# Fitting a minibinder to an acyl-CoA thioesterase

How can a small protein grip both an exposed strand and a patch of aromatic rings with charges nearby? This site on a bacterial acyl-CoA thioesterase poses that problem to a 68-residue minibinder. All structures and binding outcomes here are predictions from modelling, not measurements.

Target: MASNALSVKVRWSEADPAGIVFYPRFFEWFDLGTEALFESLGLPWPEMFPAERIVGVPIVKSGARFASPVRYGDEVRIQTTVSEVRQKTFRVEHEVSVAGRPCATGFEVRAWVAQPERAGGALAAKPIPAAVVARLRGESRL

Starting binder: GLWEAVKDKIKVGKDGRVEFLDMDPYEALKVLHERYPNATEIEVESRIEDGKLRVAIVFEAPKADLLQ

Predicted starting complex, target first:
Amino acid sequence: MASNALSVKVRWSEADPAGIVFYPRFFEWFDLGTEALFESLGLPWPEMFPAERIVGVPIVKSGARFASPVRYGDEVRIQTTVSEVRQKTFRVEHEVSVAGRPCATGFEVRAWVAQPERAGGALAAKPIPAAVVARLRGESRL
Amino acid sequence: GLWEAVKDKIKVGKDGRVEFLDMDPYEALKVLHERYPNATEIEVESRIEDGKLRVAIVFEAPKADLLQ
Repeated sequence: MASNALSVKVRWSEADPAGIVFYPRFFEWFDLGTEALFESLGLPWPEMFPAERIVGVPIVKSGARFASPVRYGDEVRIQTTVSEVRQKTFRVEHEVSVAGRPCATGFEVRAWVAQPERAGGALAAKPIPAAVVARLRGESRL
Repeated sequence: GLWEAVKDKIKVGKDGRVEFLDMDPYEALKVLHERYPNATEIEVESRIEDGKLRVAIVFEAPKADLLQ
């Protein structure tokens, strides 16, 4: 299963007055981590979405558990790992740490959503292409 | 605050469940954070029903922070 790590530095605007990061920011980090994972697989989203004729990979379900606070000035490491690939959806797990200390865990379930056949048409999930599935499973050389 | 500004779009359920109407997941999370800043665990689901985006958030927080 594919895996990637992303590092970000906590900015002042991302923390409350006590210096503790707002928990919605973790979900934004999850989103960035998933995008970075795809980029590391040679699937940068700006090129992949039109090439595969999808509108994107929107979140169907997400979650987080917070074990230790993250503070302004911390350098945060987000480890993102594919944990499941289904026909039309995939799941990633996120591990958030500061200097090796676990701070939070999370997950995202995302759907592979087709571009409509005509403007204004209904959106629908479609099967993930076999080549993309292979990359997500770590079965493709890049 | 944010909660009071969008209270009409919120349905508070049982056991730490809150539903948000016509709000994307990240916006809903920001609103929830203002009201329950000490959540220890959060799950978010999003779906479209009757042409409207619906977001359900289930969370755990210290007992003192729960809605009455």

The binder's third strand pairs with the target's backbone from Val60 to Phe66, while its second helix covers target Tyr23, Pro24 and Phe27. Each trial makes replacements in the incumbent, the best binder so far, and is judged against it.

## Trial 1

Problem: Is predicted binding tighter or looser after changing leucine 29 to threonine?

Solution: Far looser. Binder Leu29 rests against target Tyr23, Pro24 and Phe27. Threonine, shorter and more polar, probably covers this nonpolar patch poorly, and no reliable complex emerges.

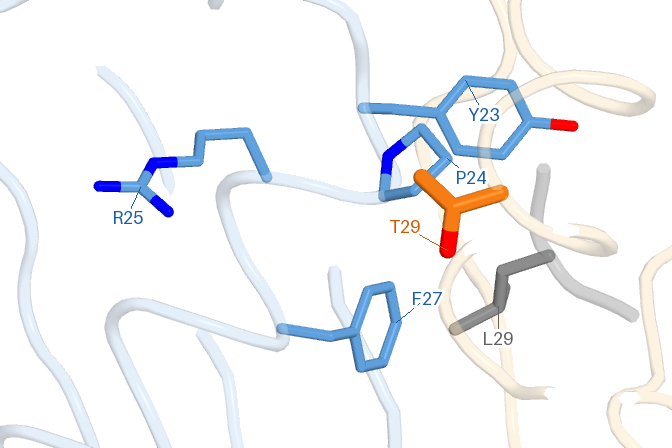
Leucine 29 (gray) to threonine (orange), overlaid on the incumbent's pose, with target Tyr23, Pro24 and Phe27 in blue. The close-ups each come from a single predicted structure, whose polar contacts are dashed; the text follows the consensus of the predictions, so the two can differ.

## Trial 2

Problem: Is modelled binding gained or reduced with leucine 29 to serine and alanine 39 to aspartate?

Solution: Greatly reduced, with no dependable pose. Both original residues touch target Tyr23, and either polar substitute could spoil that packing.

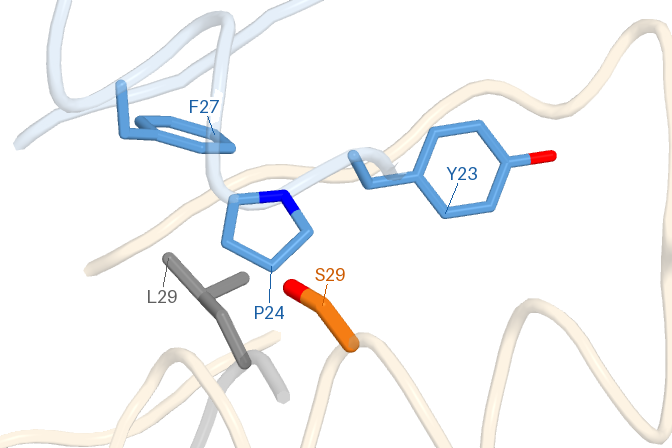
Leucine 29 to serine, near target Tyr23, Pro24 and Phe27.

## Trial 3

Problem: State whether leucine 32 to arginine with alanine 39 to serine is favourable for predicted binding.

Solution: Strongly unfavourable. Two nonpolar neighbours of target Tyr23, one helical and one in a loop, turn polar together. The binder's placement becomes uncertain, and either could be responsible.

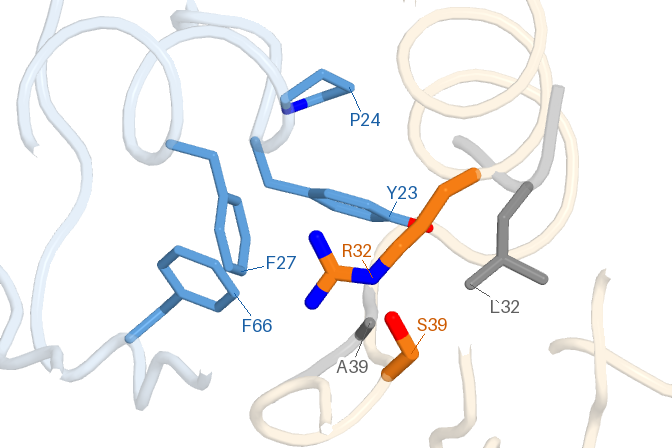
Leucine 32 to arginine and alanine 39 to serine, overlaid on the incumbent's pose near target Tyr23.

## Trial 4

Problem: Tell me whether histidine 33 to valine, proline 37 to methionine and serine 46 to methionine affect modelled binding.

Solution: They seem to: it weakens sharply, leaving no credible pose. Binder His33 nestles against target Phe22, Tyr23 and Pro24, with a backbone hydrogen bond to Tyr23, so losing its ring may be costly. But binder Pro37 also grazes Tyr23, and binder Ser46 hydrogen-bonds to the backbone of target Ile59 and Val60.

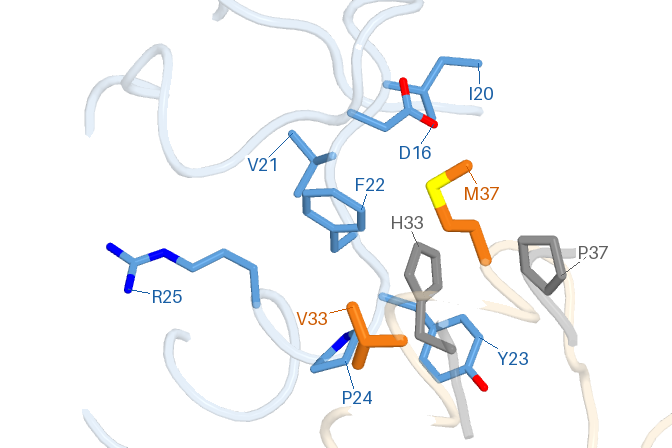
Histidine 33 to valine and proline 37 to methionine, overlaid on the incumbent's pose near target Phe22, Tyr23 and Pro24.

## Trial 5

Problem: Tighter or looser predicted binding after threonine 40 to methionine?

Solution: Tighter, making this the incumbent. Either residue pairs with target Phe66 through backbone alone, so local contacts do not explain the gain. Elsewhere, binder Tyr26 reaches target Asp31 and binder Lys30 forms a salt bridge with target Glu28, while binder Leu32 leaves target Tyr23.

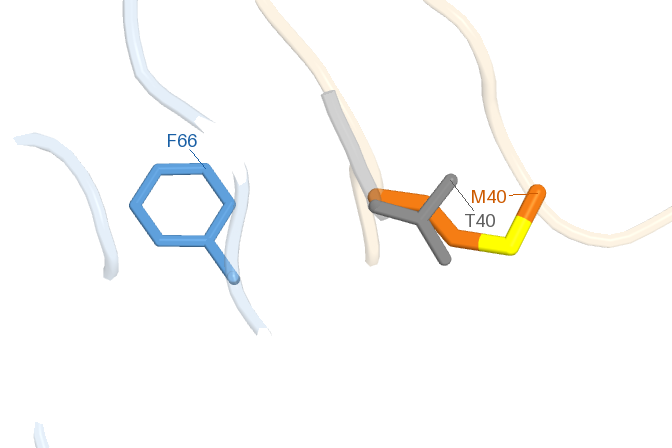
Threonine 40 to methionine, beside target Phe66.

## Trial 6

Problem: Is computed binding gained or reduced with valine 44 to isoleucine and glutamate 60 to arginine?

Solution: Gained, and both carry forward. Binder Ile44 retains valine's packing on target Phe27 and backbone bond to target Ser62, and now packs against Ser62 too. Binder position 60, previously out of contact, brings a like charge near target Arg65, and binder Glu43 loses its salt bridge to target Lys61. The extra packing may outweigh these costs, but neither replacement is isolated.

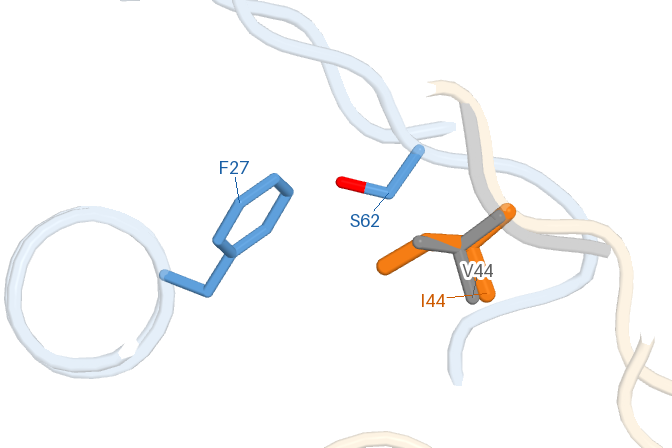
Valine 44 to isoleucine, beside target Phe27 and Ser62.

## Trial 7

Problem: State whether leucine 29 to tyrosine is favourable or unfavourable for predicted binding.

Solution: Very unfavourable. Leucine fits against target Pro24 and Phe27; tyrosine yields no trustworthy complex. Since smaller residues also fare badly, shape probably matters alongside hydrophobicity.

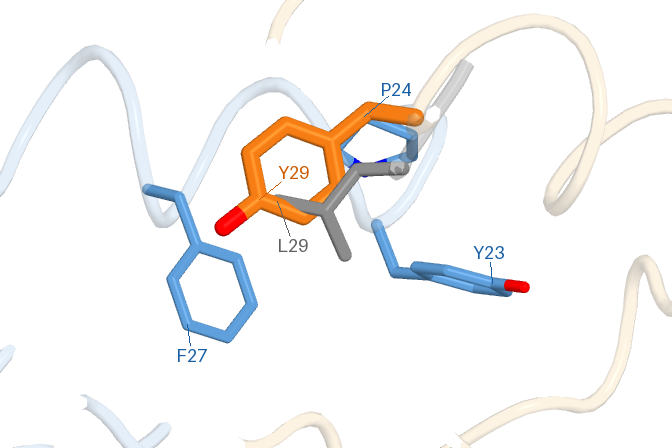
Leucine 29 to tyrosine, overlaid on the incumbent's pose near target Pro24 and Phe27.

## Trial 8

Problem: Tell me whether isoleucine 44 to threonine affects modelled binding.

Solution: It doesn't appear to, so isoleucine stays. Threonine gives up packing on target Phe27 and Ser62 but keeps the strand pairing and adds hydrogen bonds to Ser62's backbone and side chain. These plausibly compensate.

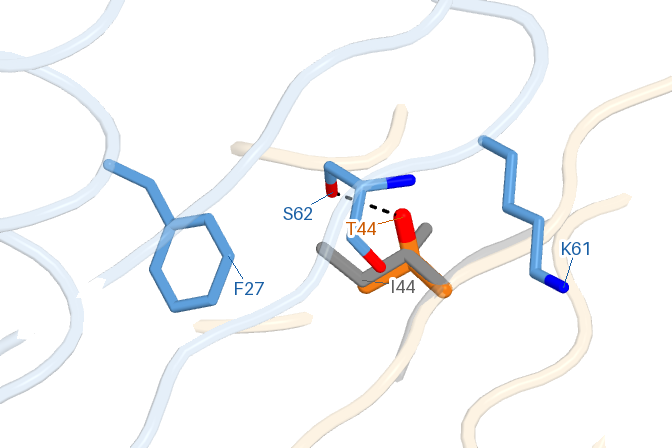
Isoleucine 44 to threonine, beside target Phe27 and Ser62.

## Trial 9

Problem: Is predicted binding tighter or looser after tyrosine 26 to arginine and glutamate 41 to tyrosine?

Solution: Much looser. Binder Tyr26 lies across target Phe27, Glu28 and Asp31; arginine finds no lasting partner, despite those acids. On the strand, binder Tyr41 still leans on target Arg65 but cannot form glutamate's salt bridge. The lost ring at 26 is a plausible culprit.

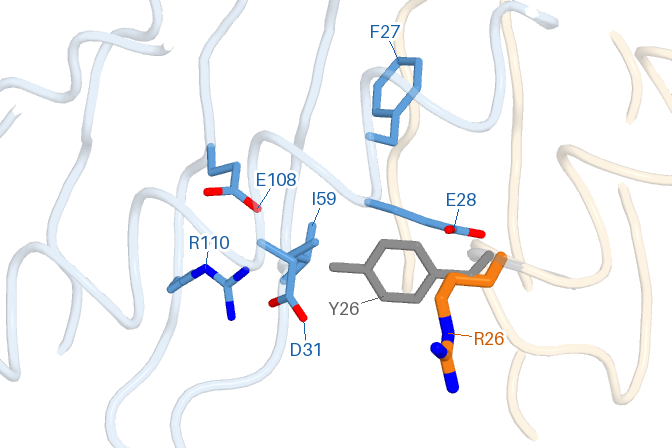
Tyrosine 26 to arginine, near target Phe27, Glu28 and Asp31.

## Trial 10

Problem: Is modelled binding gained or reduced with tyrosine 26 to asparagine and isoleucine 42 to leucine?

Solution: Reduced. Binder Leu42 preserves isoleucine's packing against target Tyr23, Phe27 and Phe66 and its backbone bond to target Ala64. Binder Asn26 loses tyrosine's contacts, again suggesting that the ring matters, though binder Glu41 also stops packing on target Arg65.

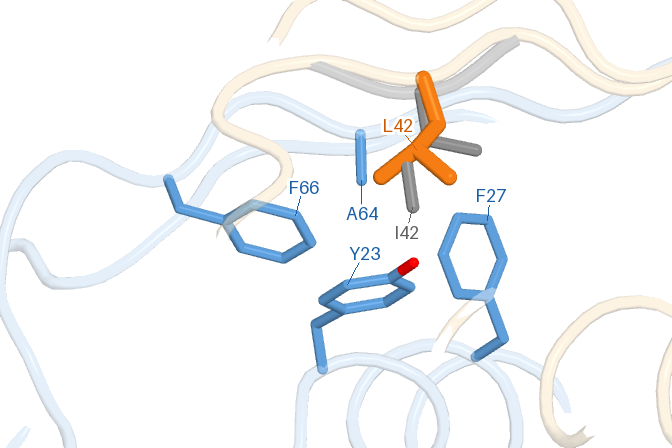
Isoleucine 42 to leucine, among target Tyr23, Phe27, Ala64 and Phe66.

## Trial 11

Problem: State whether tyrosine 26 to phenylalanine, leucine 29 to alanine and tyrosine 36 to tryptophan together favour predicted binding.

Solution: They strongly disfavour it, and no convincing pose remains. Shrinking binder Leu29 probably uncovers target Pro24 and Phe27. However, position 26 also loses its hydroxyl, and binder Tyr36, which has a backbone hydrogen bond with target Tyr23, becomes bulkier.

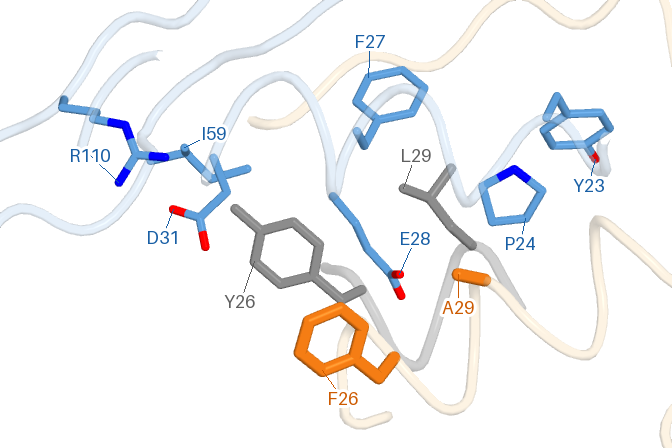
Tyrosine 26 to phenylalanine and leucine 29 to alanine, overlaid on the incumbent's pose near target Pro24 and Phe27.

## Trial 12

Problem: Tell me whether lysine 30 to isoleucine and glutamate 41 to leucine affect computed binding.

Solution: They seem to: it weakens greatly. The binder's salt bridges to target Glu28 and Arg65 both vanish. Its Ile30 merely brushes target Pro24, while its Leu41 still packs on Arg65. Nonpolar side chains may suit these charged surroundings poorly.

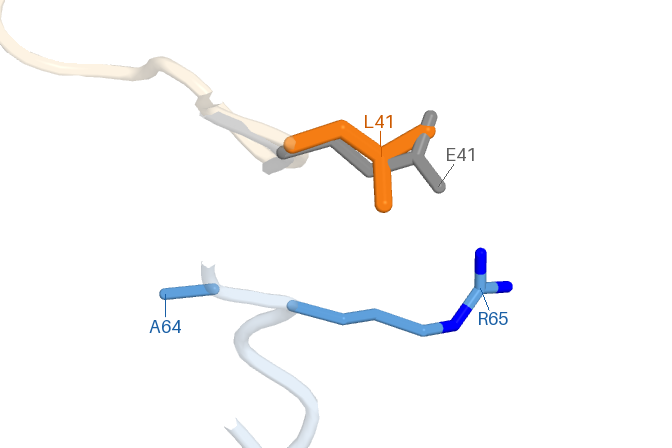
Glutamate 41 to leucine, beside target Ala64 and Arg65.

## Trial 13

Problem: Tighter or looser predicted binding after leucine 29 to asparagine, histidine 33 to valine and isoleucine 44 to valine?

Solution: Far looser, without a reliable pose. Valine serves at 44 in earlier incumbents, so suspicion falls on the two helix replacements, which alter the cover over target Pro24 and its aromatic neighbours.

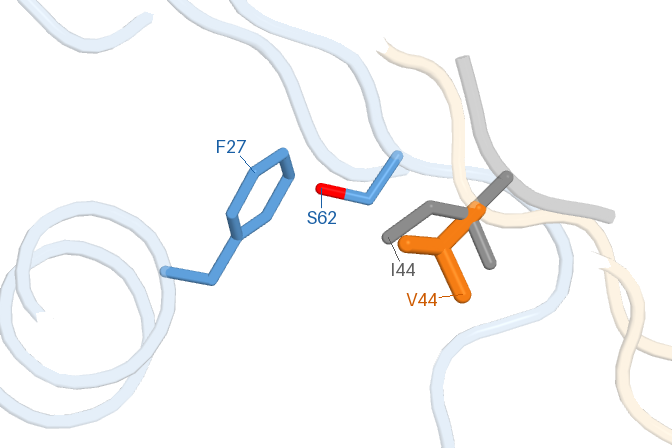
Isoleucine 44 to valine, near target Phe27 and Ser62.

## Trial 14

Problem: Is modelled binding gained or reduced with tyrosine 26 to alanine, isoleucine 42 to glutamate and serine 46 to tyrosine?

Solution: Severely reduced; the binder cannot be placed with confidence. Its Glu42 would bury a charge among target Tyr23, Phe27 and Phe66. Losing the ring at 26, or adding bulk where the strand meets target Val60, may also contribute.

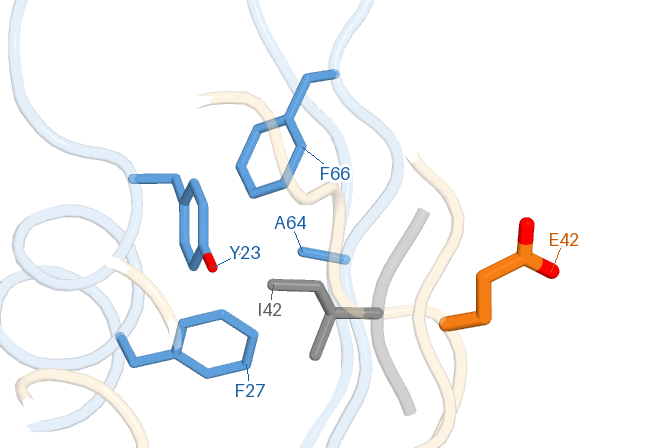
Isoleucine 42 to glutamate, overlaid on the incumbent's pose among target Tyr23, Phe27 and Phe66.

## Trial 15

Problem: State whether tyrosine 26 to asparagine, alanine 39 to phenylalanine and serine 46 to tyrosine together favour predicted binding.

Solution: They are highly unfavourable, giving no dependable complex. Binder Asn26 still allows a pose in trial 10, so the new rings may add crowding beside target Tyr23 or Val60.

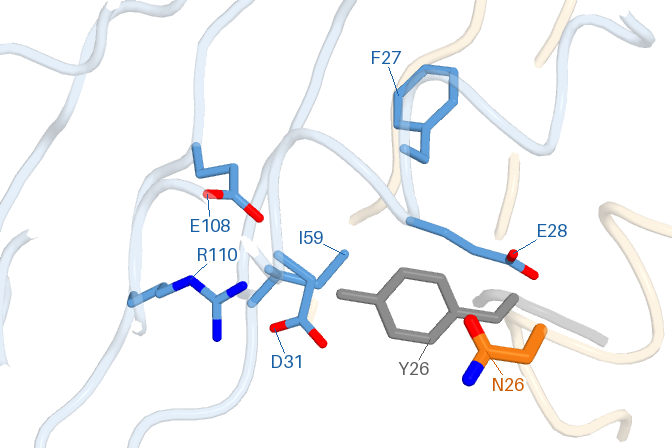
Tyrosine 26 to asparagine, overlaid on the incumbent's pose near target Phe27, Glu28 and Asp31.

## Trial 16

Problem: Tell me whether leucine 2 to lysine, lysine 30 to aspartate and methionine 40 to serine affect modelled binding.

Solution: They seem to: it improves, and all three enter the incumbent. Binder position 30 trades its salt bridge with target Glu28 for one with target Arg25, although Glu28 is now a nearby like charge. Binder Ser40 keeps the backbone bond to target Phe66, position 2 remains out of contact, and binder Arg60 no longer sits near target Arg65. The credit cannot be divided.

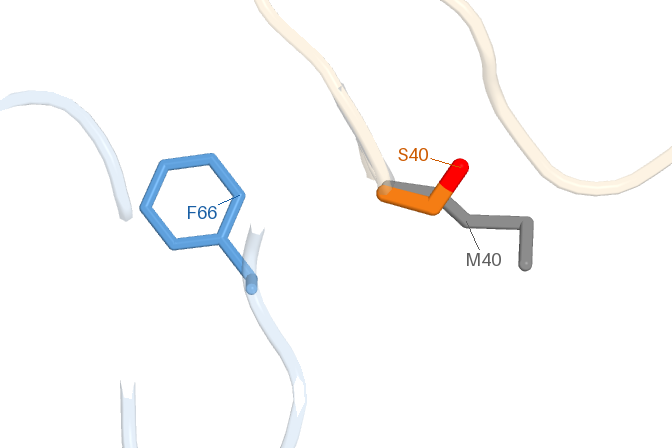
Methionine 40 to serine, beside target Phe66.

## Trial 17

Problem: Is predicted binding tighter or looser after glutamate 41 to glutamine?

Solution: Neither, really, so glutamate stays. Glutamine loses the salt bridge to target Arg65 but still packs against it. That bridge seems dispensable, so its loss alone probably does not explain trials 9 and 12.

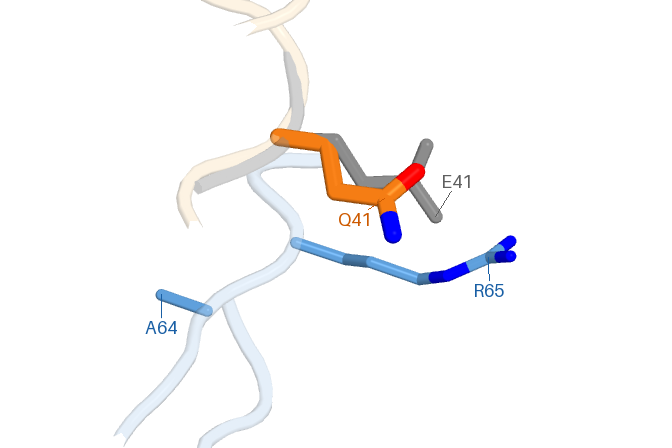
Glutamate 41 to glutamine, beside target Ala64 and Arg65.

## What the target wants

The best design comes from trial 16 and is predicted to bind far better than the start. It carries Lys2, Asp30, Ser40, Ile44 and Arg60.

Final binder: GKWEAVKDKIKVGKDGRVEFLDMDPYEALDVLHERYPNASEIEIESRIEDGKLRVAIVFRAPKADLLQ

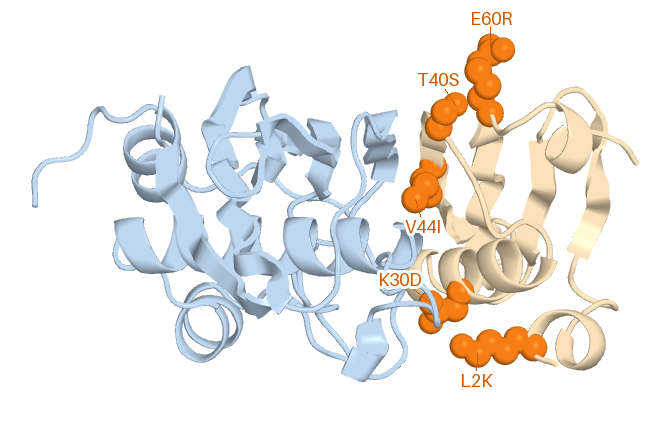
The final complex, target pale blue and binder pale orange, with side chains that differ from the start as orange spheres.

The predictions favour close nonpolar cover for target Tyr23, Pro24, Phe27 and Phe66. Binder Leu29 has the clearest support, since smaller and larger replacements each fail alone. Combined replacements suggest keeping Tyr26, His33, a small Ala39 and an aliphatic residue at 42.

They also favour strand pairing through binder positions 40, 42, 44 and 46. Position 40 accepts varied side chains, and 44 can use isoleucine's packing or threonine's hydrogen bonds. Around the edge, they lean towards a charge at 30, facing target Arg25 or Glu28, and glutamate or glutamine at 41, against target Arg65.

The modelled results argue against polar or charged residues within the aromatic patch, bulk at 39 or 46, and making 30 and 41 nonpolar together.